User: The target is a SiaC family regulatory phosphoprotein domain-containing protein from Cytophagales. Its sequence: MKSIFIKQTNKSPEVNFNYDTGELKITGNSLVQNSYEFYTPLLEWIDDYVRAPKAKNTKVYIKVVYFTTDASGFFIKILKRLEQLAMANHLVIIKWYYEEGDVDMRETISMFKSLVPQLNLEPIVVKEVF
The binder is an 86-residue minibinder, and this is the first template: SVEEMMRLVEELLEAMRSENPDRKEVERLMARIKNAFRDERYERYEYRRRRRRRYGEEDEAEYRRMFSLFLYALVPYALFEAANDQ

Computed backbone of the complex, before any changes:
């Protein structure tokens, strides 16, 4: 299967899902009007990846300071798929970066982490995400 | 208002807990919750980056309560959607 690369815009994050290395990156803000159109192909890619990963380890890096309400559901769905992969004895590490003082994102990550207890989801506090 | 948001969240949770949930009603309730929550997260991010020049005081207590209620609806709704997609 092929890797996905989507170039960052003012309204959408950069997406770099590398099938060969198992490194999955989402960087930027999600302000897209149609989250279904943007994220459905990514969720489908994740479904294919978790069914037959090439890499032995999966490392995910999330650098987002804002995403719309509709996008939240897609992030949750992606995390649930990655949790299933982790439960199948595949090493999955997710680093979700958030800014010190960003109470909204901290609470959001904490809530998402509680939904995927078998997943190694690491909140990483930094001074600036970008 | 916070009282109105609490009522909408309770209605949403009840609709999703029904033995045969009406998906149109669930979607309509979630849309009302999204509209009732004035999403200020992006503005708050930008203010934080630029606050050294200007700081506007918001009703933080009310915002925190509204955001917590919003998350309280969002999580079960996302699980409800995930269950129906499988």
Everything said here about structure or binding is computed from structure predictions; none of it has been measured. Take R48→N with R49→N, both on the binder's helix 2. In the template, R48 forms salt bridges with the target's E99 and D102 and also lies against G101, while R49 forms a salt bridge with E99. Is this pair of edits harmful or helpful?

Advisor: Harmful, apparently: predicted binding is worse, so the template stays as it was. The model gives neither asparagine a reliable placement. Asparagine is neutral, so it can't replace the charge pairing with E99 and D102, which probably explains the loss.

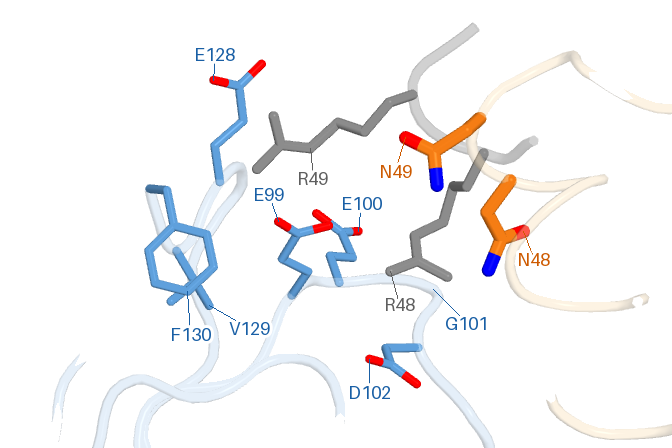
R48→N and R49→N near target residues E99 and D102, with the old side chains gray, the new ones orange and the target's residues blue. Here and below, any dashes link polar atoms that lie close in one sampled model; the discussion ignores those that don't recur across predictions.

User: Next, two helix 3 edits: F67→W and L79→F. F67 sits against the target's D104, and L79 against its L115. What happens to binding in this variant?

Advisor: It likely goes down, and the template is kept. Neither new ring is placed with confidence. Both edits add bulk, which may not fit where the old side chains sat, but the prediction can't say which one costs more.

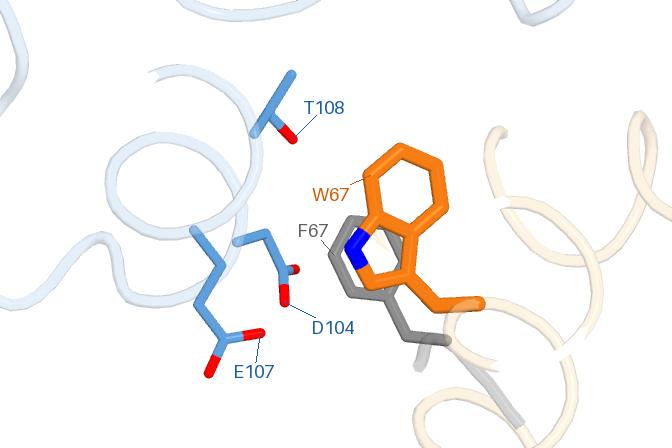
F67→W beside target residues D104, E107 and T108.

User: Now Y45→F on helix 2 and A78→M on helix 3. Y45 touches the target's V65 and E99, and A78 touches I76. Might this variant be expected to bind the target more poorly?

Advisor: Yes, poorer binding is expected, so the template doesn't change. The model is unsure where either new side chain goes. Y45→F removes only a hydroxyl, while A78→M adds a long, flexible chain. The second is the bigger change, but this pairing can't show which edit is at fault.

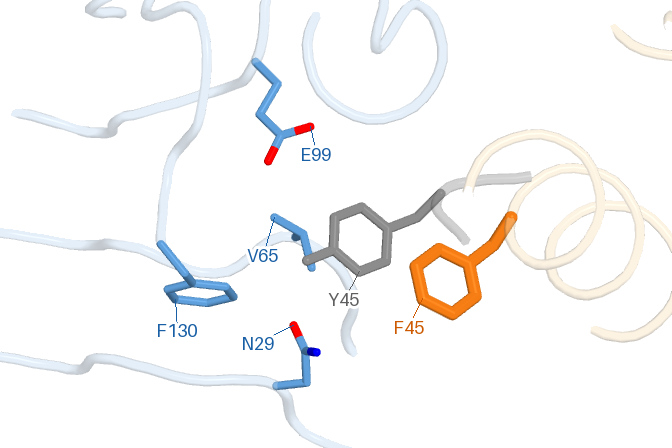
Y45→F, laid onto the earlier pose, near target residues N29, V65, E99 and F130.

User: In the computational model, does F70→A with E81→R tighten or loosen the complex? Both are on helix 3. F70 rests on the target's T69, and E81 has only a glancing contact with K77.

Advisor: It loosens the complex, and the template carries on unchanged. Neither replacement has a dependable position. Alanine gives up most of F70's surface, and arginine puts a positive charge near the positive K77. Either could contribute.

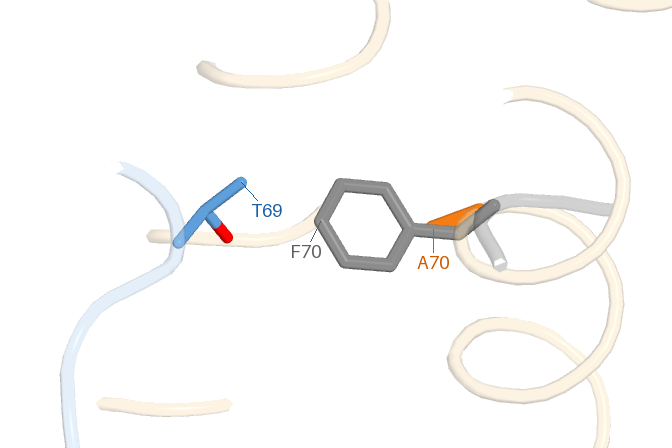
F70→A next to target residue T69.

User: L71→I comes alone. L71 is on helix 3, against the target's E107. Is the edit expected to be affinity-enhancing or affinity-reducing?

Advisor: Expected to be reducing, so L71 stays in the template. With no second edit, the predicted loss belongs to this one. Isoleucine is as greasy as leucine but branches closer to the backbone, so shape may matter here. The model doesn't place the new side chain confidently, so its contacts can't confirm that.

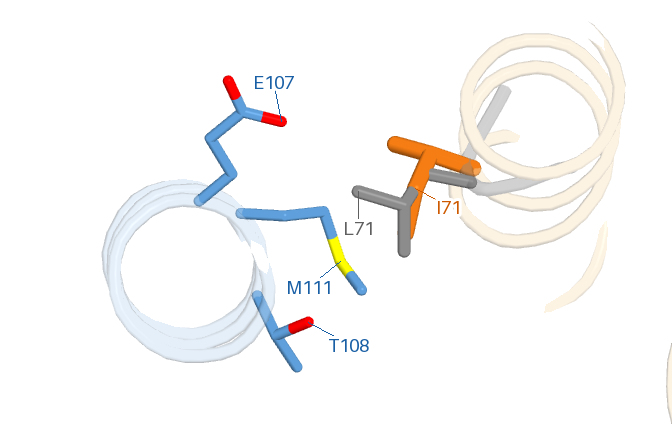
L71→I near target residues E107, T108 and M111.

User: Another helix 3 pair: F70→T and L74→Y. F70 covers T69 and L74 covers S72, both on the target. Does this raise, lower or preserve binding?

Advisor: The prediction is that it lowers it, and the template stands. Neither new side chain settles into a trustworthy position. Threonine, like the alanine tried earlier, is much smaller than phenylalanine and lacks its ring. L74→Y may also hurt, since it puts a larger, more polar group where leucine was.

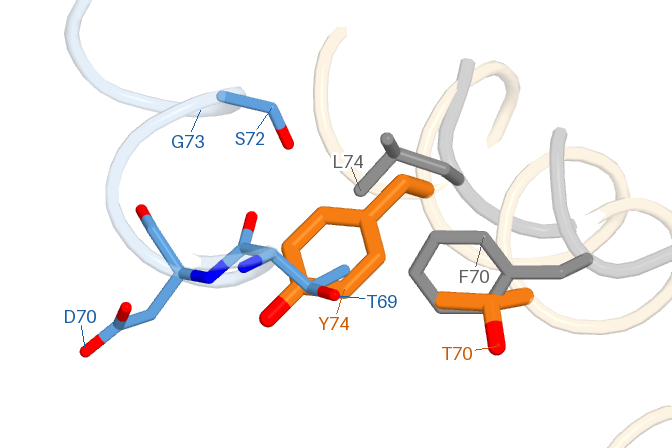
F70→T and L74→Y near target residues T69, D70, S72 and G73.

User: What about Y63→R with E81→K, also on helix 3? Y63 hydrogen-bonds to the target's D104 and lies against it, and E81 still just grazes K77. Harmful or helpful?

Advisor: Harmful, apparently, by the model's estimate; the template is retained. An arginine near D104 sounds attractive on charge alone, yet the model finds no secure position for it. E81→K sets a positive charge near K77, as E81→R did, and that may be part of the problem.

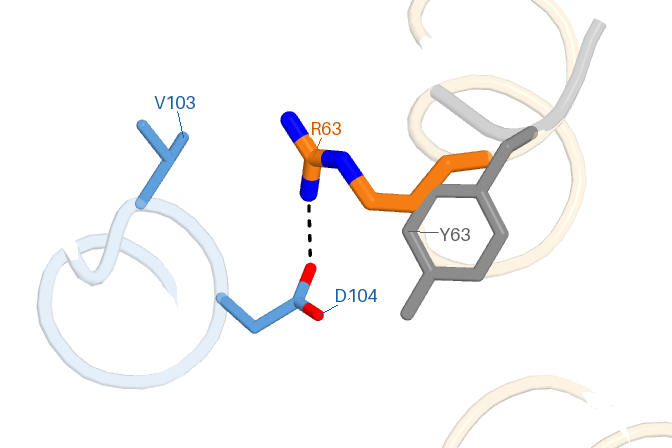
Y63→R near target residues V103 and D104.

User: Then R48→Y on helix 2, together with Y63→N on helix 3. R48 pairs with the target's E99 and D102, and Y63 bonds to D104. What happens to binding?

Advisor: It likely goes down, leaving the template in place. Both replacements are poorly resolved in the model. Tyrosine has no positive charge to offer E99 and D102, and asparagine has no ring to lay against D104. The two losses can't be separated.

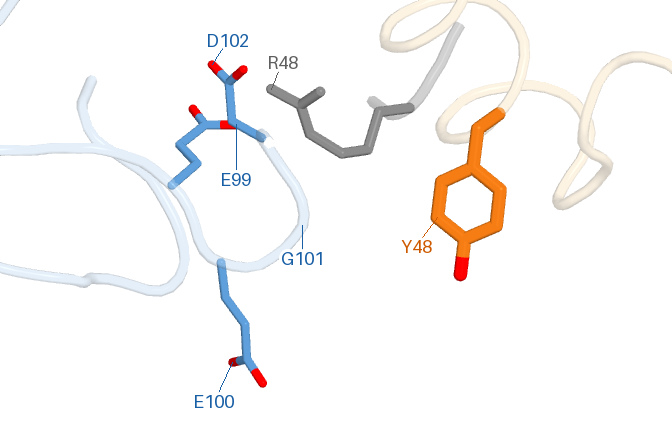
R48→Y, laid onto the earlier pose, near target residues E99, G101 and D102.

User: Y45→F returns, this time with R49→K, both on helix 2. Y45 touches V65 and E99, and R49 has its salt bridge with E99. Might this variant bind more poorly?

Advisor: No; it should bind better, and it becomes the new template. F45 now lies against the target's V65 and Y66. K49 makes no steady contact, though it keeps the positive charge that asparagine lacked. Nearby, K34 swaps its salt bridge with D70 for a backbone hydrogen bond to T69. F45's greasy ring suits V65 and Y66, but the gain belongs to the pair.

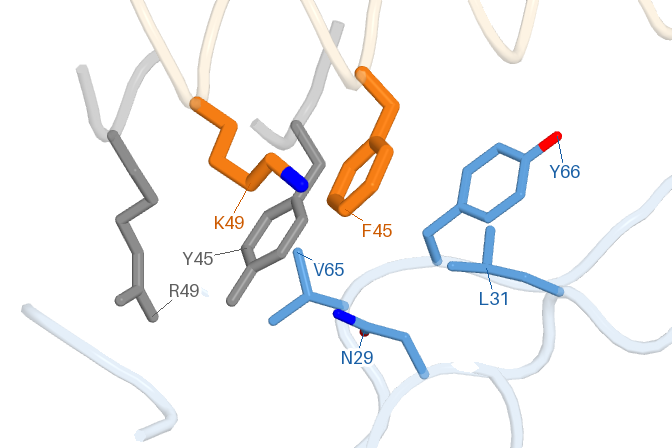
Y45→F and R49→K near target residues N29, L31, V65 and Y66, with the old binder laid onto the new pose.

User: On that template, V75→A is a single edit on helix 3. V75 packs against the target's M111. Does it tighten or loosen the modelled complex?

Advisor: It tightens the complex, so A75 is carried forward. The smaller side chain still touches M111, while A78 loses its contact with L115. The contacts don't account for the gain, since none is added. Perhaps the smaller residue relieves some crowding.

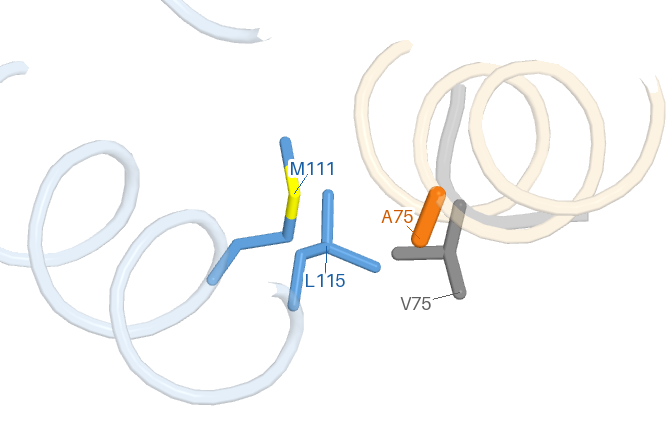
V75→A near target residues M111 and L115.

User: K34→S, on helix 2, also comes alone. K34 touches T69 and hydrogen-bonds to it through its backbone. Is the edit expected to enhance or reduce affinity?

Advisor: Expected to be neither; predicted binding is about the same, and the template keeps K34. S34 still touches T69 and hydrogen-bonds to it. Lysine's length and charge therefore seem to add little here, probably because the contact with T69 survives without them.

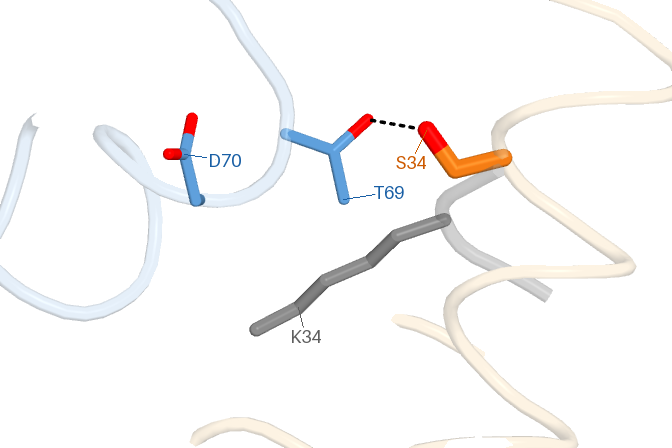
K34→S near target residues T69 and D70.

User: F45→H on helix 2 now, with A82→S on helix 3. F45 lies against the target's N29 and Y66, and A82 has no steady contact. Does the variant raise, lower or preserve binding?

Advisor: It lowers it, according to the prediction, so F45 and A82 remain in the template. H45 touches V65 and gains a hydrogen bond to E99, while S82 still touches nothing steadily. An extra hydrogen bond doesn't rescue the variant. Histidine is more polar than phenylalanine, which may suit this greasy spot less well.

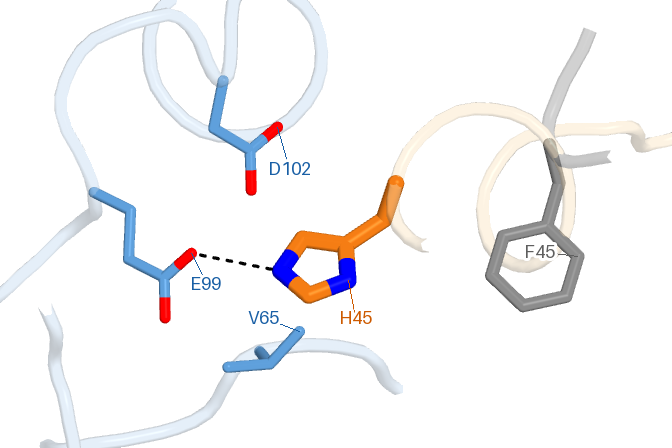
F45→H near target residues V65, E99 and D102, with the old binder laid onto the new pose.

User: R44→Y on helix 2 and D85→L near the end of helix 3. R44 has a salt bridge with the target's D104, and D85 touches nothing steadily in this template. Helpful or harmful?

Advisor: Helpful, apparently, and by a large predicted margin; both edits enter the template. The contacts don't explain it. Y44 only brushes D104, L85 still has no steady contact, and R64 loses its salt bridge with E107. The pair also removes one positive and one negative charge, but nothing shows which edit matters.

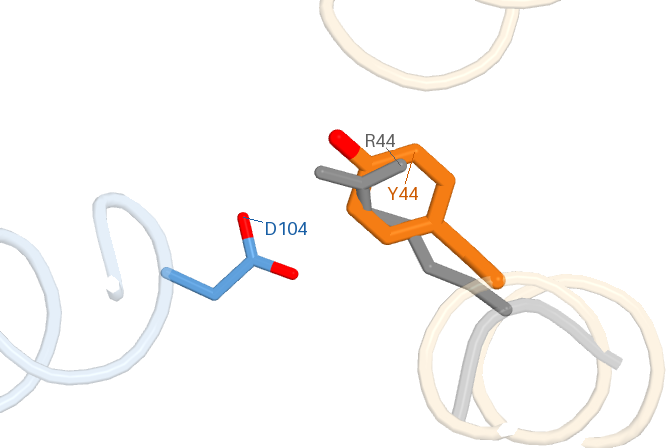
R44→Y beside target residue D104.

User: With those in place, try Y63→F and A75→Q on helix 3. Y63 hydrogen-bonds to D104 and lies against it, and A75 touches M111. What happens to binding?

Advisor: It likely goes down, and by a lot, so the template is unchanged. F63 still lies against D104 but has no hydroxyl, so the hydrogen bond is gone. Q75 keeps M111 and adds a hydrogen bond to S114, while L74 loses S72. The lost bond to D104 and the bulkier, polar Q75 are both plausible causes.

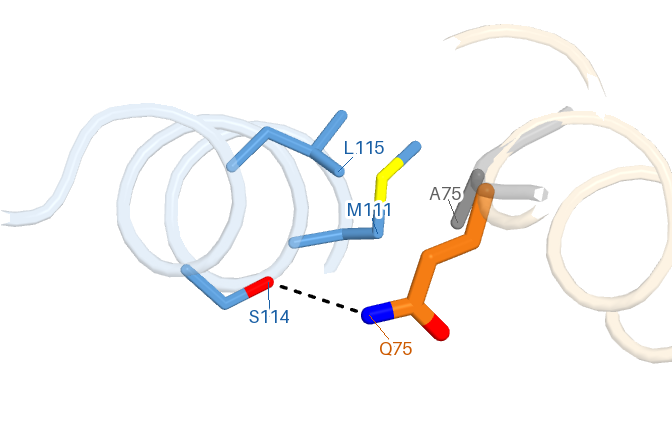
A75→Q near target residues M111, S114 and L115.

User: L74→Y returns, now with L79→I, both on helix 3. L74 touches the target's S72, I76 and M111, and L79 touches L115. Should poorer binding be expected?

Advisor: Yes, much poorer binding is expected, and both leucines stay. Y74 keeps S72 and I76 and hydrogen-bonds to the backbone of G73, but loses M111. I79 still touches L115. Tyrosine's polar group may fit poorly beside I76 and M111, though L79→I could share the blame.

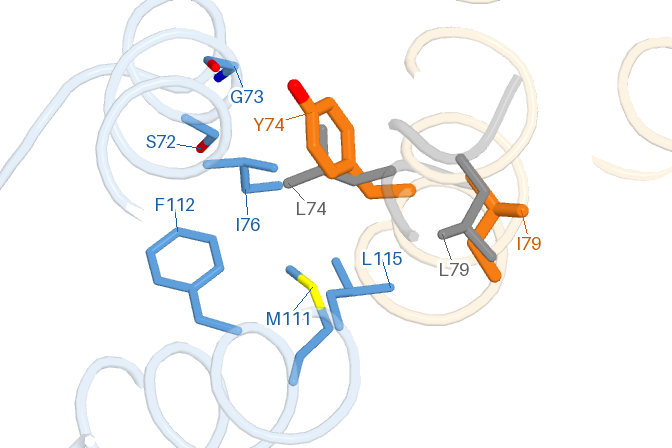
L74→Y and L79→I near target residues S72, G73, I76, M111 and L115.

User: Lastly, R64→W and F70→N on helix 3. R64 has a salt bridge with D104, and F70 covers T69. Does this tighten or loosen the modelled complex?

Advisor: It loosens it severely, so neither edit is kept. The model can't place either new side chain with confidence. Tryptophan has no charge to pair with D104, and asparagine, like alanine and threonine before it, has no ring to cover T69.

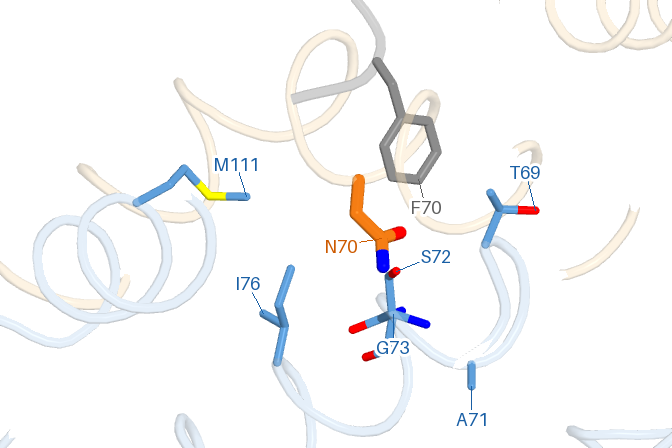
F70→N, laid onto the earlier pose, near target residues T69, S72, I76 and M111.

User: Which design comes out best overall?

Advisor: The template that carries Y44, F45, K49, A75 and L85. It is predicted to bind far better than the starting design, and its modelled interface is confident. Its sequence: SVEEMMRLVEELLEAMRSENPDRKEVERLMARIKNAFRDERYEYFEYRKRRRRRYGEEDEAEYRRMFSLFLYALAPYALFEAANLQ

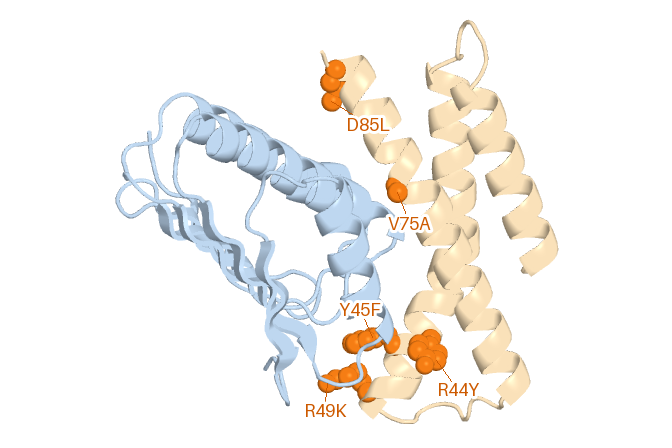
The whole final complex, with the target pale blue, the binder pale orange and the side chains that differ from the start shown as orange spheres.

User: So what does this target want from a binder?

Advisor: The predictions favor two helices that do different jobs. Helix 2 needs positive charge facing the target's E99 and D102. R48 supplies it, and both neutral replacements came in losing pairs. At 49, lysine is acceptable, and in the final model it pairs with E99. Position 45 favors a greasy ring against V65 and Y66. Position 34 is forgiving, since serine did about as well as lysine.

Helix 3 needs Y63 and R64 at D104. Every replacement of Y63 came in a losing pair, even phenylalanine, so both ring and hydroxyl look worth keeping. F70 should stay aromatic over T69, as alanine, threonine and asparagine all appeared in losing variants. L74 and L79 are best left as leucines facing I76, M111 and L115, and L71 beside E107 is the clearest case, because L71→I lost on its own. Position 75 favors something small, and V75→A gained on its own.

Avoid neutral residues opposite the acidic patch, positive charge at 81 near K77, and extra bulk or polarity along the greasy face of helix 3. Most of these warnings come from paired edits, so they are leanings rather than proofs. Counting contacts isn't enough either: R44→Y with D85→L gave up a salt bridge, yet brought a large predicted gain.